The target is the ribosomal processing cysteine protease Prp from Eubacteriales.

Target sequence: MTKVVFRRDAEGMVSSVDILGHAGYADEGEDIVCAAITSAVQLAHIMLNDMMGLVFDTVVEQEGAHIAMDFSDDVREAAQNVLEALQMHYREMQENYPEFIQVTEV

Starting nanobody, numbered sequentially along the chain: QVQLVESGGGLVQPGGSLRLSCAASGFSLSDASNYWVRQAPGKGPEWLSHMSKDGSTAKYTDSVKGRFTISRDNAKNTLYLQMNSLKPDDTAVYYCVALDISEGWKQYWGQGTQVTVSS

Computed backbone of the complex, before any changes:
Amino acid sequence: MTKVVFRRDAEGMVSSVDILGHAGYADEGEDIVCAAITSAVQLAHIMLNDMMGLVFDTVVEQEGAHIAMDFSDDVREAAQNVLEALQMHYREMQENYPEFIQVTEV
Amino acid sequence: QVQLVESGGGLVQPGGSLRLSCAASGFSLSDASNYWVRQAPGKGPEWLSHMSKDGSTAKYTDSVKGRFTISRDNAKNTLYLQMNSLKPDDTAVYYCVALDISEGWKQYWGQGTQVTVSS
Repeated sequence: MTKVVFRRDAEGMVSSVDILGHAGYADEGEDIVCAAITSAVQLAHIMLNDMMGLVFDTVVEQEGAHIAMDFSDDVREAAQNVLEALQMHYREMQENYPEFIQVTEV
Repeated sequence: QVQLVESGGGLVQPGGSLRLSCAASGFSLSDASNYWVRQAPGKGPEWLSHMSKDGSTAKYTDSVKGRFTISRDNAKNTLYLQMNSLKPDDTAVYYCVALDISEGWKQYWGQGTQVTVSS
């Protein structure tokens, strides 16, 4: 199961995204969902980093088992459209694949 | 084997300048996004600047914009950070980072080079 955690600041803006626990594909259905999760965050990163040119923190651990993006105050507002779209997409994936992805907000 | 090696750190007075270098081996910097990241004592890492794979885009956080310049020499496979008008708050370990998201989100870090801005 992959866990996706969105954090919001006091003003309700998404401040960080963490994707955890998809390393080591064990099951065939899990492999497809993990690939879809990774593809979605890759697209979001291209949009934020390459197209919009935002400077934000990216951490990758355990060969992609943990991907984290953290947005400081100076770029956070600019990132919101992409981050909200990513959250909407992952929530739809959770509805279709509840055994493989869990989306939480803190 | 992939390796990033930073150099050019040291002790400098406020208002001074330093140029950091990051020599890459085992891959081409032009195949990845390149970044400078610093970590001050007791603080989390701060991502300062990035350069796109094709070198056409260079971006900076507000704290260093106008003072720091990222550049890359593809022939030498080396990333640079020109640091001007240095302040004591710039004191940190500076890391070169490469991120290749096309093949499983591979992220590589150098060992870091210490920059100390002090009178």

All structures and binding effects described here come from computation, not measurement.

The first mutant is p.Ile101Arg, in the binder's CDR3. Ile101 lies against Gln42, His45 and Ile46 on a target helix, and its backbone hydrogen-bonds to Gln42. In summary, the prediction is a large improvement, and this becomes the baseline. Arginine still rests against all three residues, and adds a hydrogen bond to target His45 and a salt bridge to target Asp50. Its long stem probably stands in for the isoleucine, while its charged tip reaches partners that a hydrocarbon cannot use.

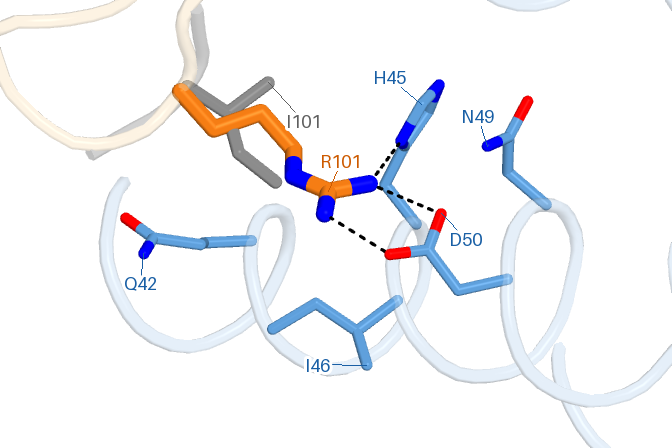
The p.Ile101Arg site with target Gln42, His45, Ile46, Asn49 and Asp50; in the close-ups, old side chains are gray, new ones orange and target residues blue. Only one of the repeated predictions is pictured each time, with dashes for its possible hydrogen bonds; the text follows the consensus of the predictions, so the two can differ.

Further along CDR3 is p.Gln107Tyr. Gln107 hydrogen-bonds to the backbone of Thr58 and Val60 in a target strand, and touches Val59 and Val60. Relative to the baseline, this mutant is predicted to bind far worse, and it cannot be placed reliably on the target. A glutamine amide can both donate and accept hydrogen bonds along a strand edge, and a rigid phenol is unlikely to reproduce that geometry.

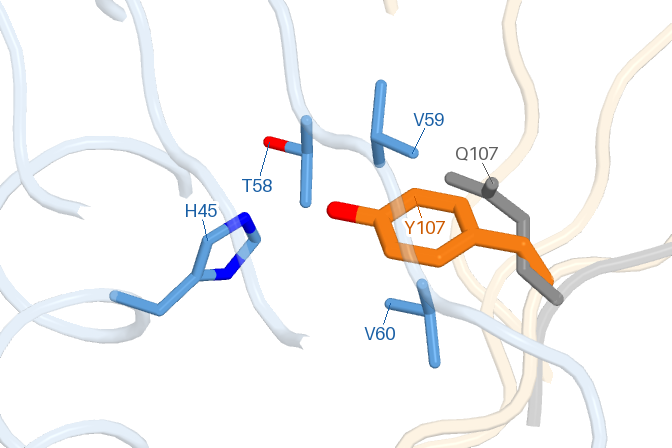
The p.Gln107Tyr mutant laid onto the baseline pose, with target His45, Thr58, Val59 and Val60.

Next, p.Asp100Ser is paired with p.Arg101Leu. Binder Asp100 has no lasting contact, whereas Arg101 holds target His45 and Asp50. If both were made, binding would be expected to be severely compromised. No dependable complex emerges. Leucine can form neither the salt bridge nor the side-chain hydrogen bond, which makes it the likelier culprit, though Asp100 could matter to the shape of the loop.

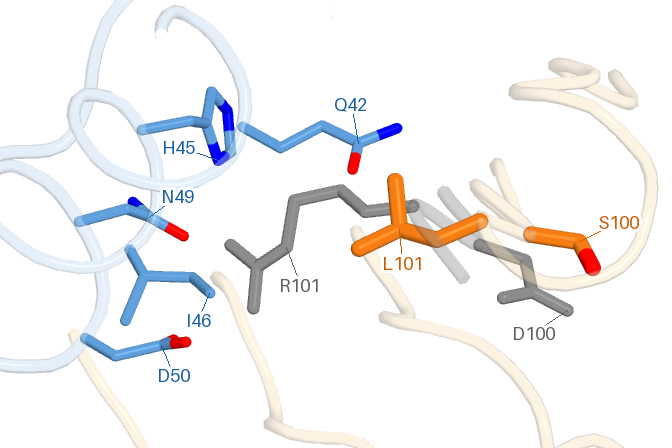
The p.Arg101Leu and p.Asp100Ser mutations, with target Gln42, His45, Ile46, Asn49 and Asp50.

Another pair combines p.Ser33Asp in CDR1 with p.Gln107Arg. Ser33 only grazes target Asn49 and Asp50, while Gln107 bonds to the target strand. With these applied, predicted binding is much reduced, and the binder's placement becomes uncertain. Either could be responsible: aspartate brings a negative charge near target Asp50, and arginine is longer than glutamine and has no side-chain acceptor for a backbone NH.

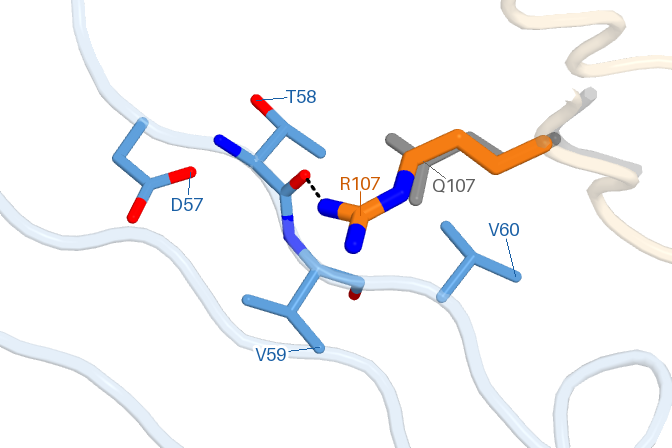
The p.Gln107Arg site with target Asp57, Thr58, Val59 and Val60.

The next mutant carries p.Ser33Arg, p.Tyr35Gln, p.Leu99Phe and p.Arg101Ile. Binder Ser33 and Leu99 touch the target only lightly, Tyr35 hydrogen-bonds to target Asn49, and Arg101 pairs with target Asp50. Together they leave the predicted hold far looser than the baseline's, with no trustworthy pose. Restoring isoleucine gives up the earlier gain, and an arginine at binder position 33 does not rescue this combination.

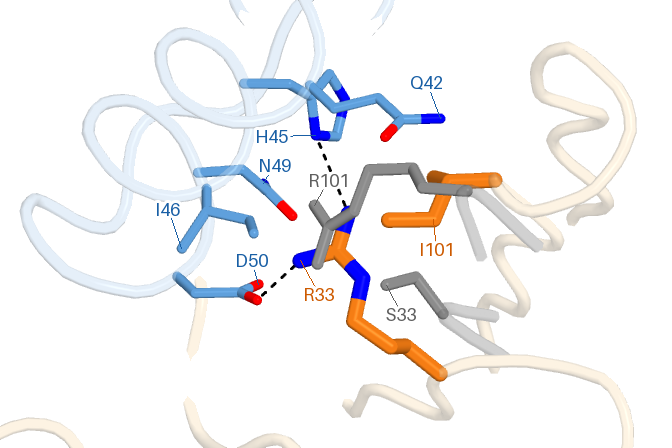
The p.Arg101Ile and p.Ser33Arg mutations, with target Gln42, His45, Ile46, Asn49 and Asp50.

Now p.Tyr35Phe comes with p.Ser102Thr. Tyr35, in CDR1, hydrogen-bonds to target Asn49, and Ser102, in CDR3, brushes target Gln42. The model suggests that the pair leaves affinity much lower than before, and it finds no convincing arrangement of the two proteins. Phenylalanine lacks the hydroxyl that bonds to Asn49, so I suspect that loss, although the threonine is not tested separately.

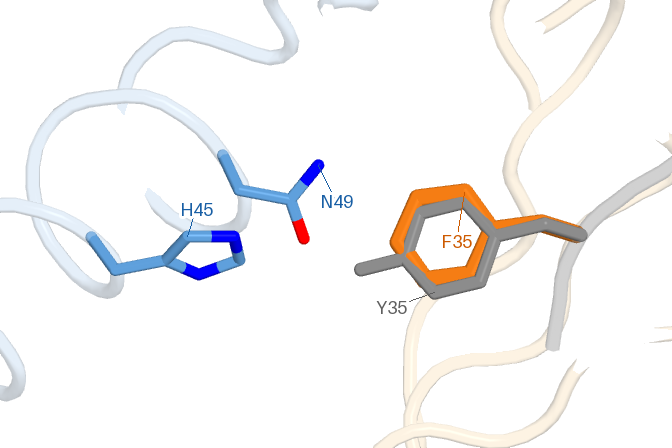
The p.Tyr35Phe site with target His45 and Asn49.

The mutations p.Ser33Thr and p.Gly104Thr both lie at the rim, where binder Ser33 skims target Asn49 and Asp50, and Gly104 skims target Gly64. The summary here is a predicted improvement, and both enter the baseline. The threonines themselves make only faint contact, Thr33 with target Asn49 and Thr104 with target Gln62. Elsewhere, binder His50 gains a hydrogen bond to Asn49, and Arg101 trades its packing against target Gln42 for a backbone hydrogen bond. The benefit may come from a small resettling of the interface, and cannot be assigned to either mutation.

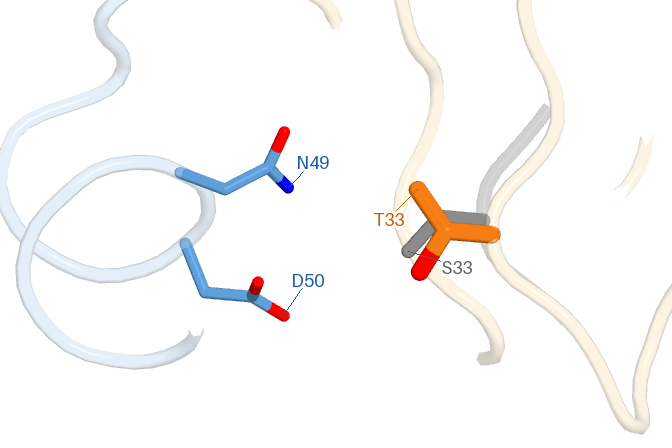
The p.Ser33Thr site with target Asn49 and Asp50.

In CDR2, p.His50Tyr replaces a histidine that hydrogen-bonds to target Asn49 and the Leu54 backbone, and lies against Asn49, Gly53 and Val55. Compared with the baseline, the mutant is expected to bind far worse. Tyrosine touches target Asn49 and Asp50 and hydrogen-bonds to the latter, but loses both original bonds and the contacts with the Gly53 to Val55 loop. The compact imidazole, with its two nitrogens, seems suited to bridging helix and loop in a way the longer ring is not.

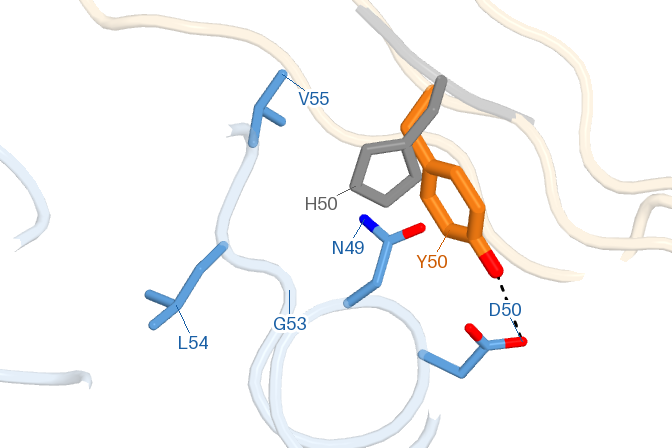
The p.His50Tyr site with target Asn49, Asp50, Gly53, Leu54 and Val55.

Then come p.Thr33Trp, p.Arg101Leu, p.Thr104Gly and p.Trp105Phe together. The binder's threonines are peripheral and Arg101 grips the helix, while Trp105 nestles among target Val41, Gln42, His45, Val60 and Ile67, with a backbone hydrogen bond to Gln62. If these were made, the prediction is that binding would be badly compromised. The complex is no longer well defined. Beyond the lost salt bridge, phenylalanine may be too small to fill the indole's place between helix and strands.

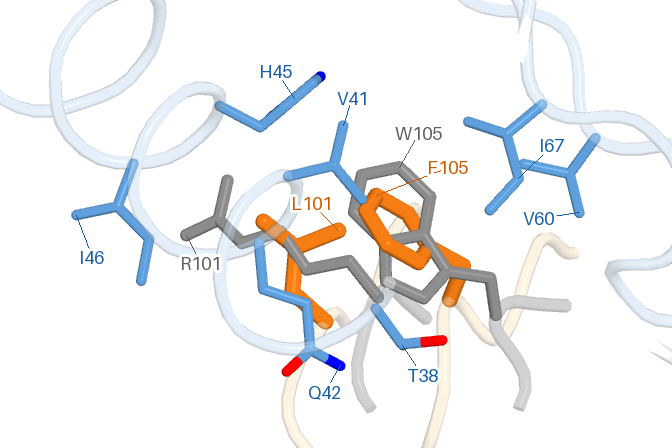
The p.Trp105Phe and p.Arg101Leu mutations, with target Thr38, Val41, Gln42, His45, Ile46, Val60 and Ile67.

A related mutant combines p.Thr33Trp, p.Arg101Leu, p.Ser102Gly and p.Thr104Gly. Apart from Arg101, these binder residues just graze the target, at Asn49, Thr38 and Gln62 respectively. With this set applied, modelled binding is greatly reduced, and the pose is unresolved. Keeping Trp105 is therefore not enough here. The missing arginine, a bulky ring at position 33 and a more flexible CDR3 could all contribute.

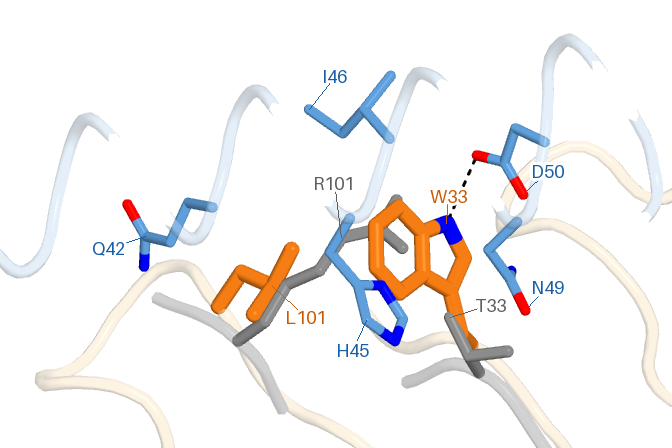
The p.Arg101Leu and p.Thr33Trp mutations, with target Gln42, His45, Ile46, Asn49 and Asp50.

On its own, p.Ser28Thr alters a CDR1 residue with no persistent target contact. It leaves the predicted hold about as it was, and is not adopted. Threonine also stays clear of the target, so its extra methyl probably has nothing to act on.

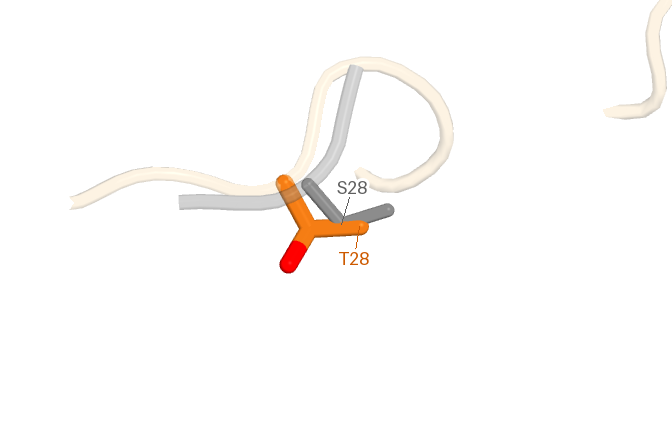
The p.Ser28Thr site, with no target residue near enough to draw.

Back in CDR3, p.Arg101Ala and p.Trp105Leu change the residue that pairs with target Asp50 and the one that sits among Val41, Val60 and Ile67. The model suggests that affinity ends up far lower than before, and offers no reliable binding mode. Alanine cannot reach the acid and leucine covers much less surface than tryptophan, so two anchors are probably weakened at once.

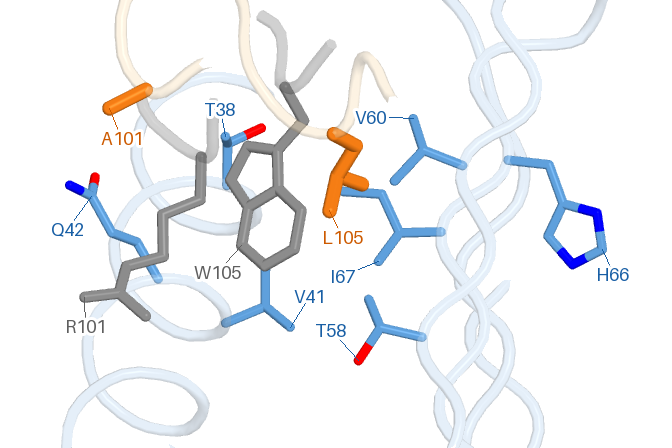
The p.Trp105Leu and p.Arg101Ala mutant laid onto the baseline pose, with target Thr38, Val41, Gln42, Thr58, Val60, His66 and Ile67.

The following mutant joins p.Ser28Thr, p.Lys59His, p.Asp100Glu and p.Thr104Gly. Binder Lys59, in CDR2, rests on target Gly53, Thr104 brushes target Gln62, and the other two make no lasting contact. In sum, this is a predicted improvement, and all four are carried forward. His59 still rests on Gly53, Gly104 skims target Glu63 and Gly64, and Thr28 and Glu100 remain out of contact. Binder His50 even loses its contact with Gly53, and Arg101 its backbone bond to Gln42. The contacts do not explain the gain.

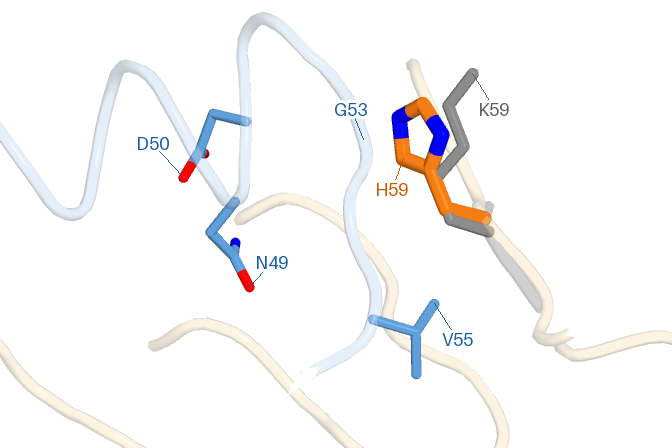
The p.Lys59His site with target Asn49, Asp50, Gly53 and Val55.

With p.Arg101Lys, the positive charge stays in place. The arginine currently lies along target Gln42, His45 and Ile46, bonding to His45 and Asp50. Relative to the baseline, the mutant is predicted to bind worse. Lysine keeps the salt bridge, the hydrogen bond and the Gln42 contact, but no longer packs against His45 or Ile46. Binder His50 regains target Gly53 and Thr61 bonds to target Asp74, without making up the difference. Charge alone thus seems insufficient, and the broad, flat guanidinium probably helps cover the helix.

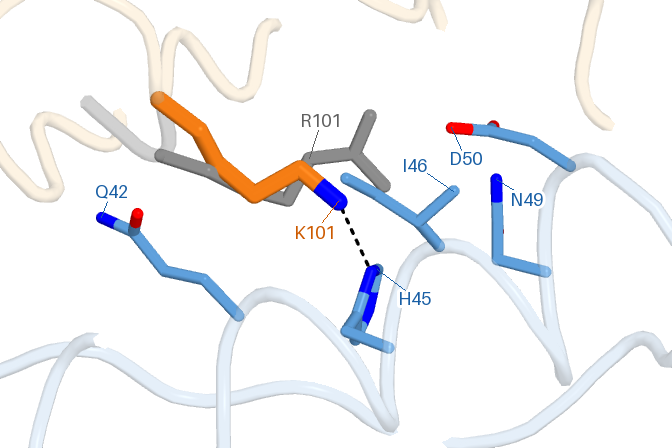
The p.Arg101Lys site with target Gln42, His45, Ile46, Asn49 and Asp50.

Next are p.Ser52Thr, p.Leu99Trp, p.Ser102Lys and p.Trp105Lys. Binder Ser52 has no regular partner, Leu99 leans on target Thr58, and Ser102 grazes target Gln42. Trp105 fills its hydrophobic site and now makes a backbone-to-backbone hydrogen bond with target Gly64. If all four were made, binding would be expected to suffer heavily. No credible pose is found. Lysine is a poor match for a site lined by valines and isoleucine, and a tryptophan at 99 may crowd the strand.

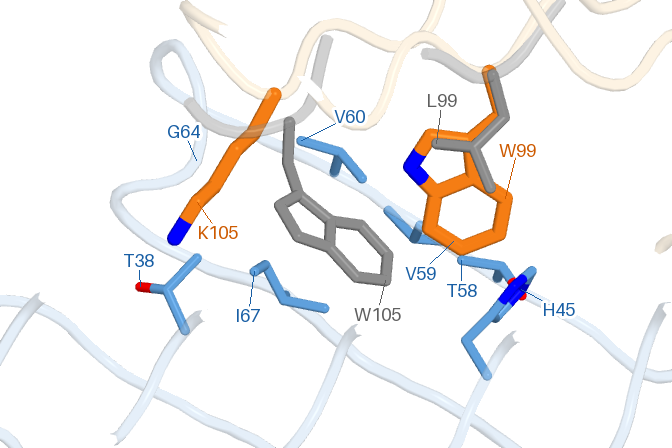
The p.Trp105Lys and p.Leu99Trp mutations laid onto the baseline pose, with target Thr38, His45, Thr58, Val59, Val60, Gly64 and Ile67.

Another mutant has p.Tyr35Phe, p.Leu99His, p.Gly104Phe and p.Lys106Arg. Binder Tyr35 bonds to target Asn49 and Leu99 touches target Thr58, while Gly104 and Lys106 sit loosely by target Glu63. With these applied, computed binding is much reduced. His99 keeps the Thr58 contact, Phe104 finds no stable partner, and Arg106 gains a salt bridge to Glu63. However, Phe35 touches Asn49 without bonding to it, and binder His50 loses its bond to the target's Leu54 backbone. A new salt bridge at the rim apparently cannot offset these losses, and the Tyr35 hydroxyl is again a suspect.

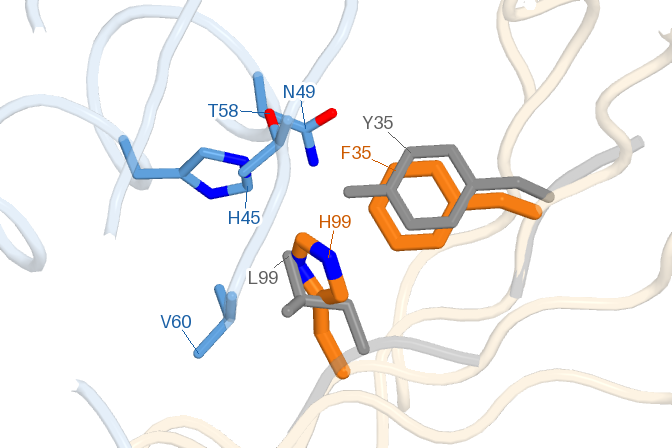
The p.Leu99His and p.Tyr35Phe mutations, with target His45, Asn49, Thr58 and Val60.

The pair p.Ser52Glu and p.Arg101Ser changes a CDR2 residue with no consistent contact and the arginine that spans the target helix. It leaves the expected hold far looser than the baseline's, and the binder's position is indeterminate. Serine is too short to cover Ile46 or reach Asp50 on the target, and the added glutamate may be unwelcome facing an acidic surface.

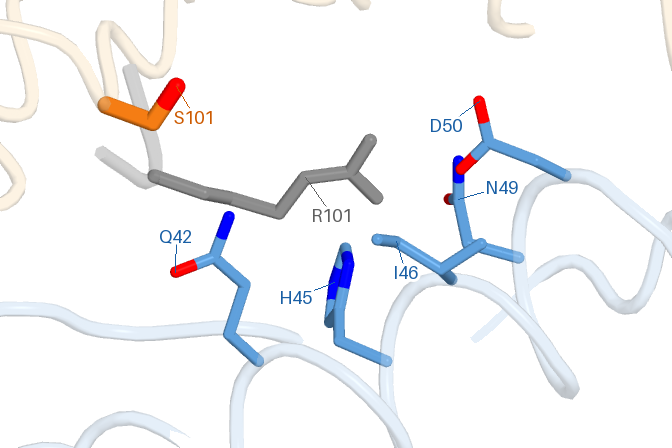
The p.Arg101Ser mutation laid onto the baseline pose, with target Gln42, His45, Ile46, Asn49 and Asp50.

Now p.His59Lys accompanies p.Glu100Leu, p.Arg101Leu and p.Trp105Leu. Binder His59 touches target Gly53, Glu100 has no steady partner, and Arg101 and Trp105 both press against the helix. The model suggests that affinity falls far below its previous level, with no well-supported complex. General hydrophobicity seems no substitute for the arginine's polar bonds or the tryptophan's size and shape.

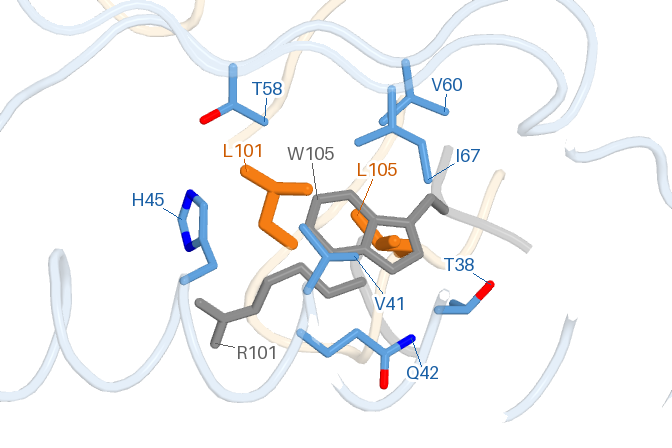
The p.Trp105Leu and p.Arg101Leu mutations, with target Thr38, Val41, Gln42, His45, Thr58, Val60 and Ile67.

In p.Gly104Asn, a side chain is added where the binder's glycine skims target Glu63 and Gly64. In summary, the predicted change is neutral, and the baseline stands. Asparagine makes no lasting contact, which suggests that this position has room for a small polar group but gains nothing from it.

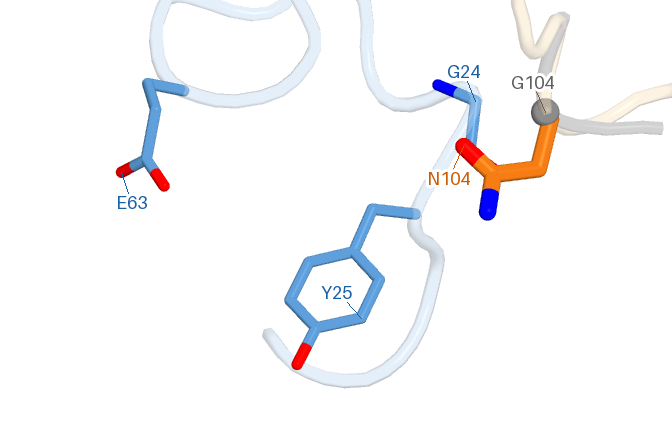
The p.Gly104Asn site with target Gly24, Tyr25 and Glu63.

The best design overall carries p.Ser28Thr, p.Ser33Thr, p.Lys59His, p.Asp100Glu and p.Ile101Arg, with position 104 back at glycine. Its interface is modelled with confidence, and it is predicted to bind far better than the starting nanobody.

Final sequence: QVQLVESGGGLVQPGGSLRLSCAASGFTLSDATNYWVRQAPGKGPEWLSHMSKDGSTAHYTDSVKGRFTISRDNAKNTLYLQMNSLKPDDTAVYYCVALERSEGWKQYWGQGTQVTVSS

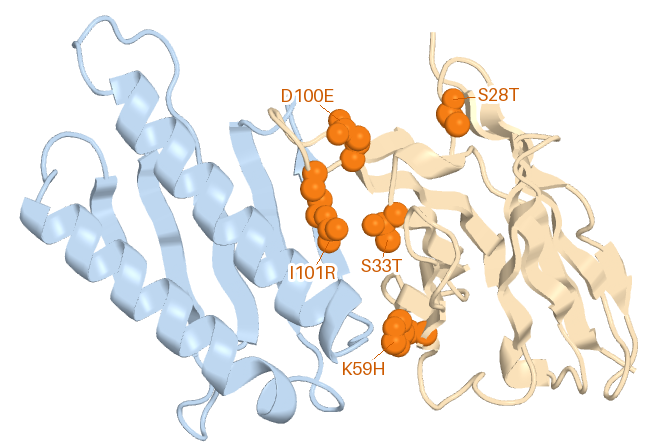
The whole final complex, with the target pale blue, the binder pale orange and the side chains that differ from the start as orange spheres.

The predictions favor a binder that grips both the target helix from Val41 to Asp50 and the neighbouring strand from Asp57 to Val60. The interface positions that are mutated on their own give the clearest guidance. Binder position 101 wants arginine, which covers target His45 and Ile46 while pairing with Asp50. Position 50 does best with histidine, linking target Asn49 to the Leu54 backbone, and position 107 with glutamine, whose amide suits the backbone of target Thr58 and Val60.

The predictions also favor keeping a large aromatic, Trp105, against target Val41, Val60 and Ile67, and the Tyr35 hydroxyl on target Asn49, although neither is mutated alone. Binder Trp47 and Leu99 support the strand contact, and His59 and Thr61 rest on the target loop at Gly53 and Val55. Binder positions 28 and 104 tolerate modest polar substitutions. What the predictions disfavor is shortening or neutralizing Arg101, shrinking Trp105, putting tyrosine at 50 or 107, and giving up the hydrogen bonds around target Asn49 and Leu54 for new contacts at the rim.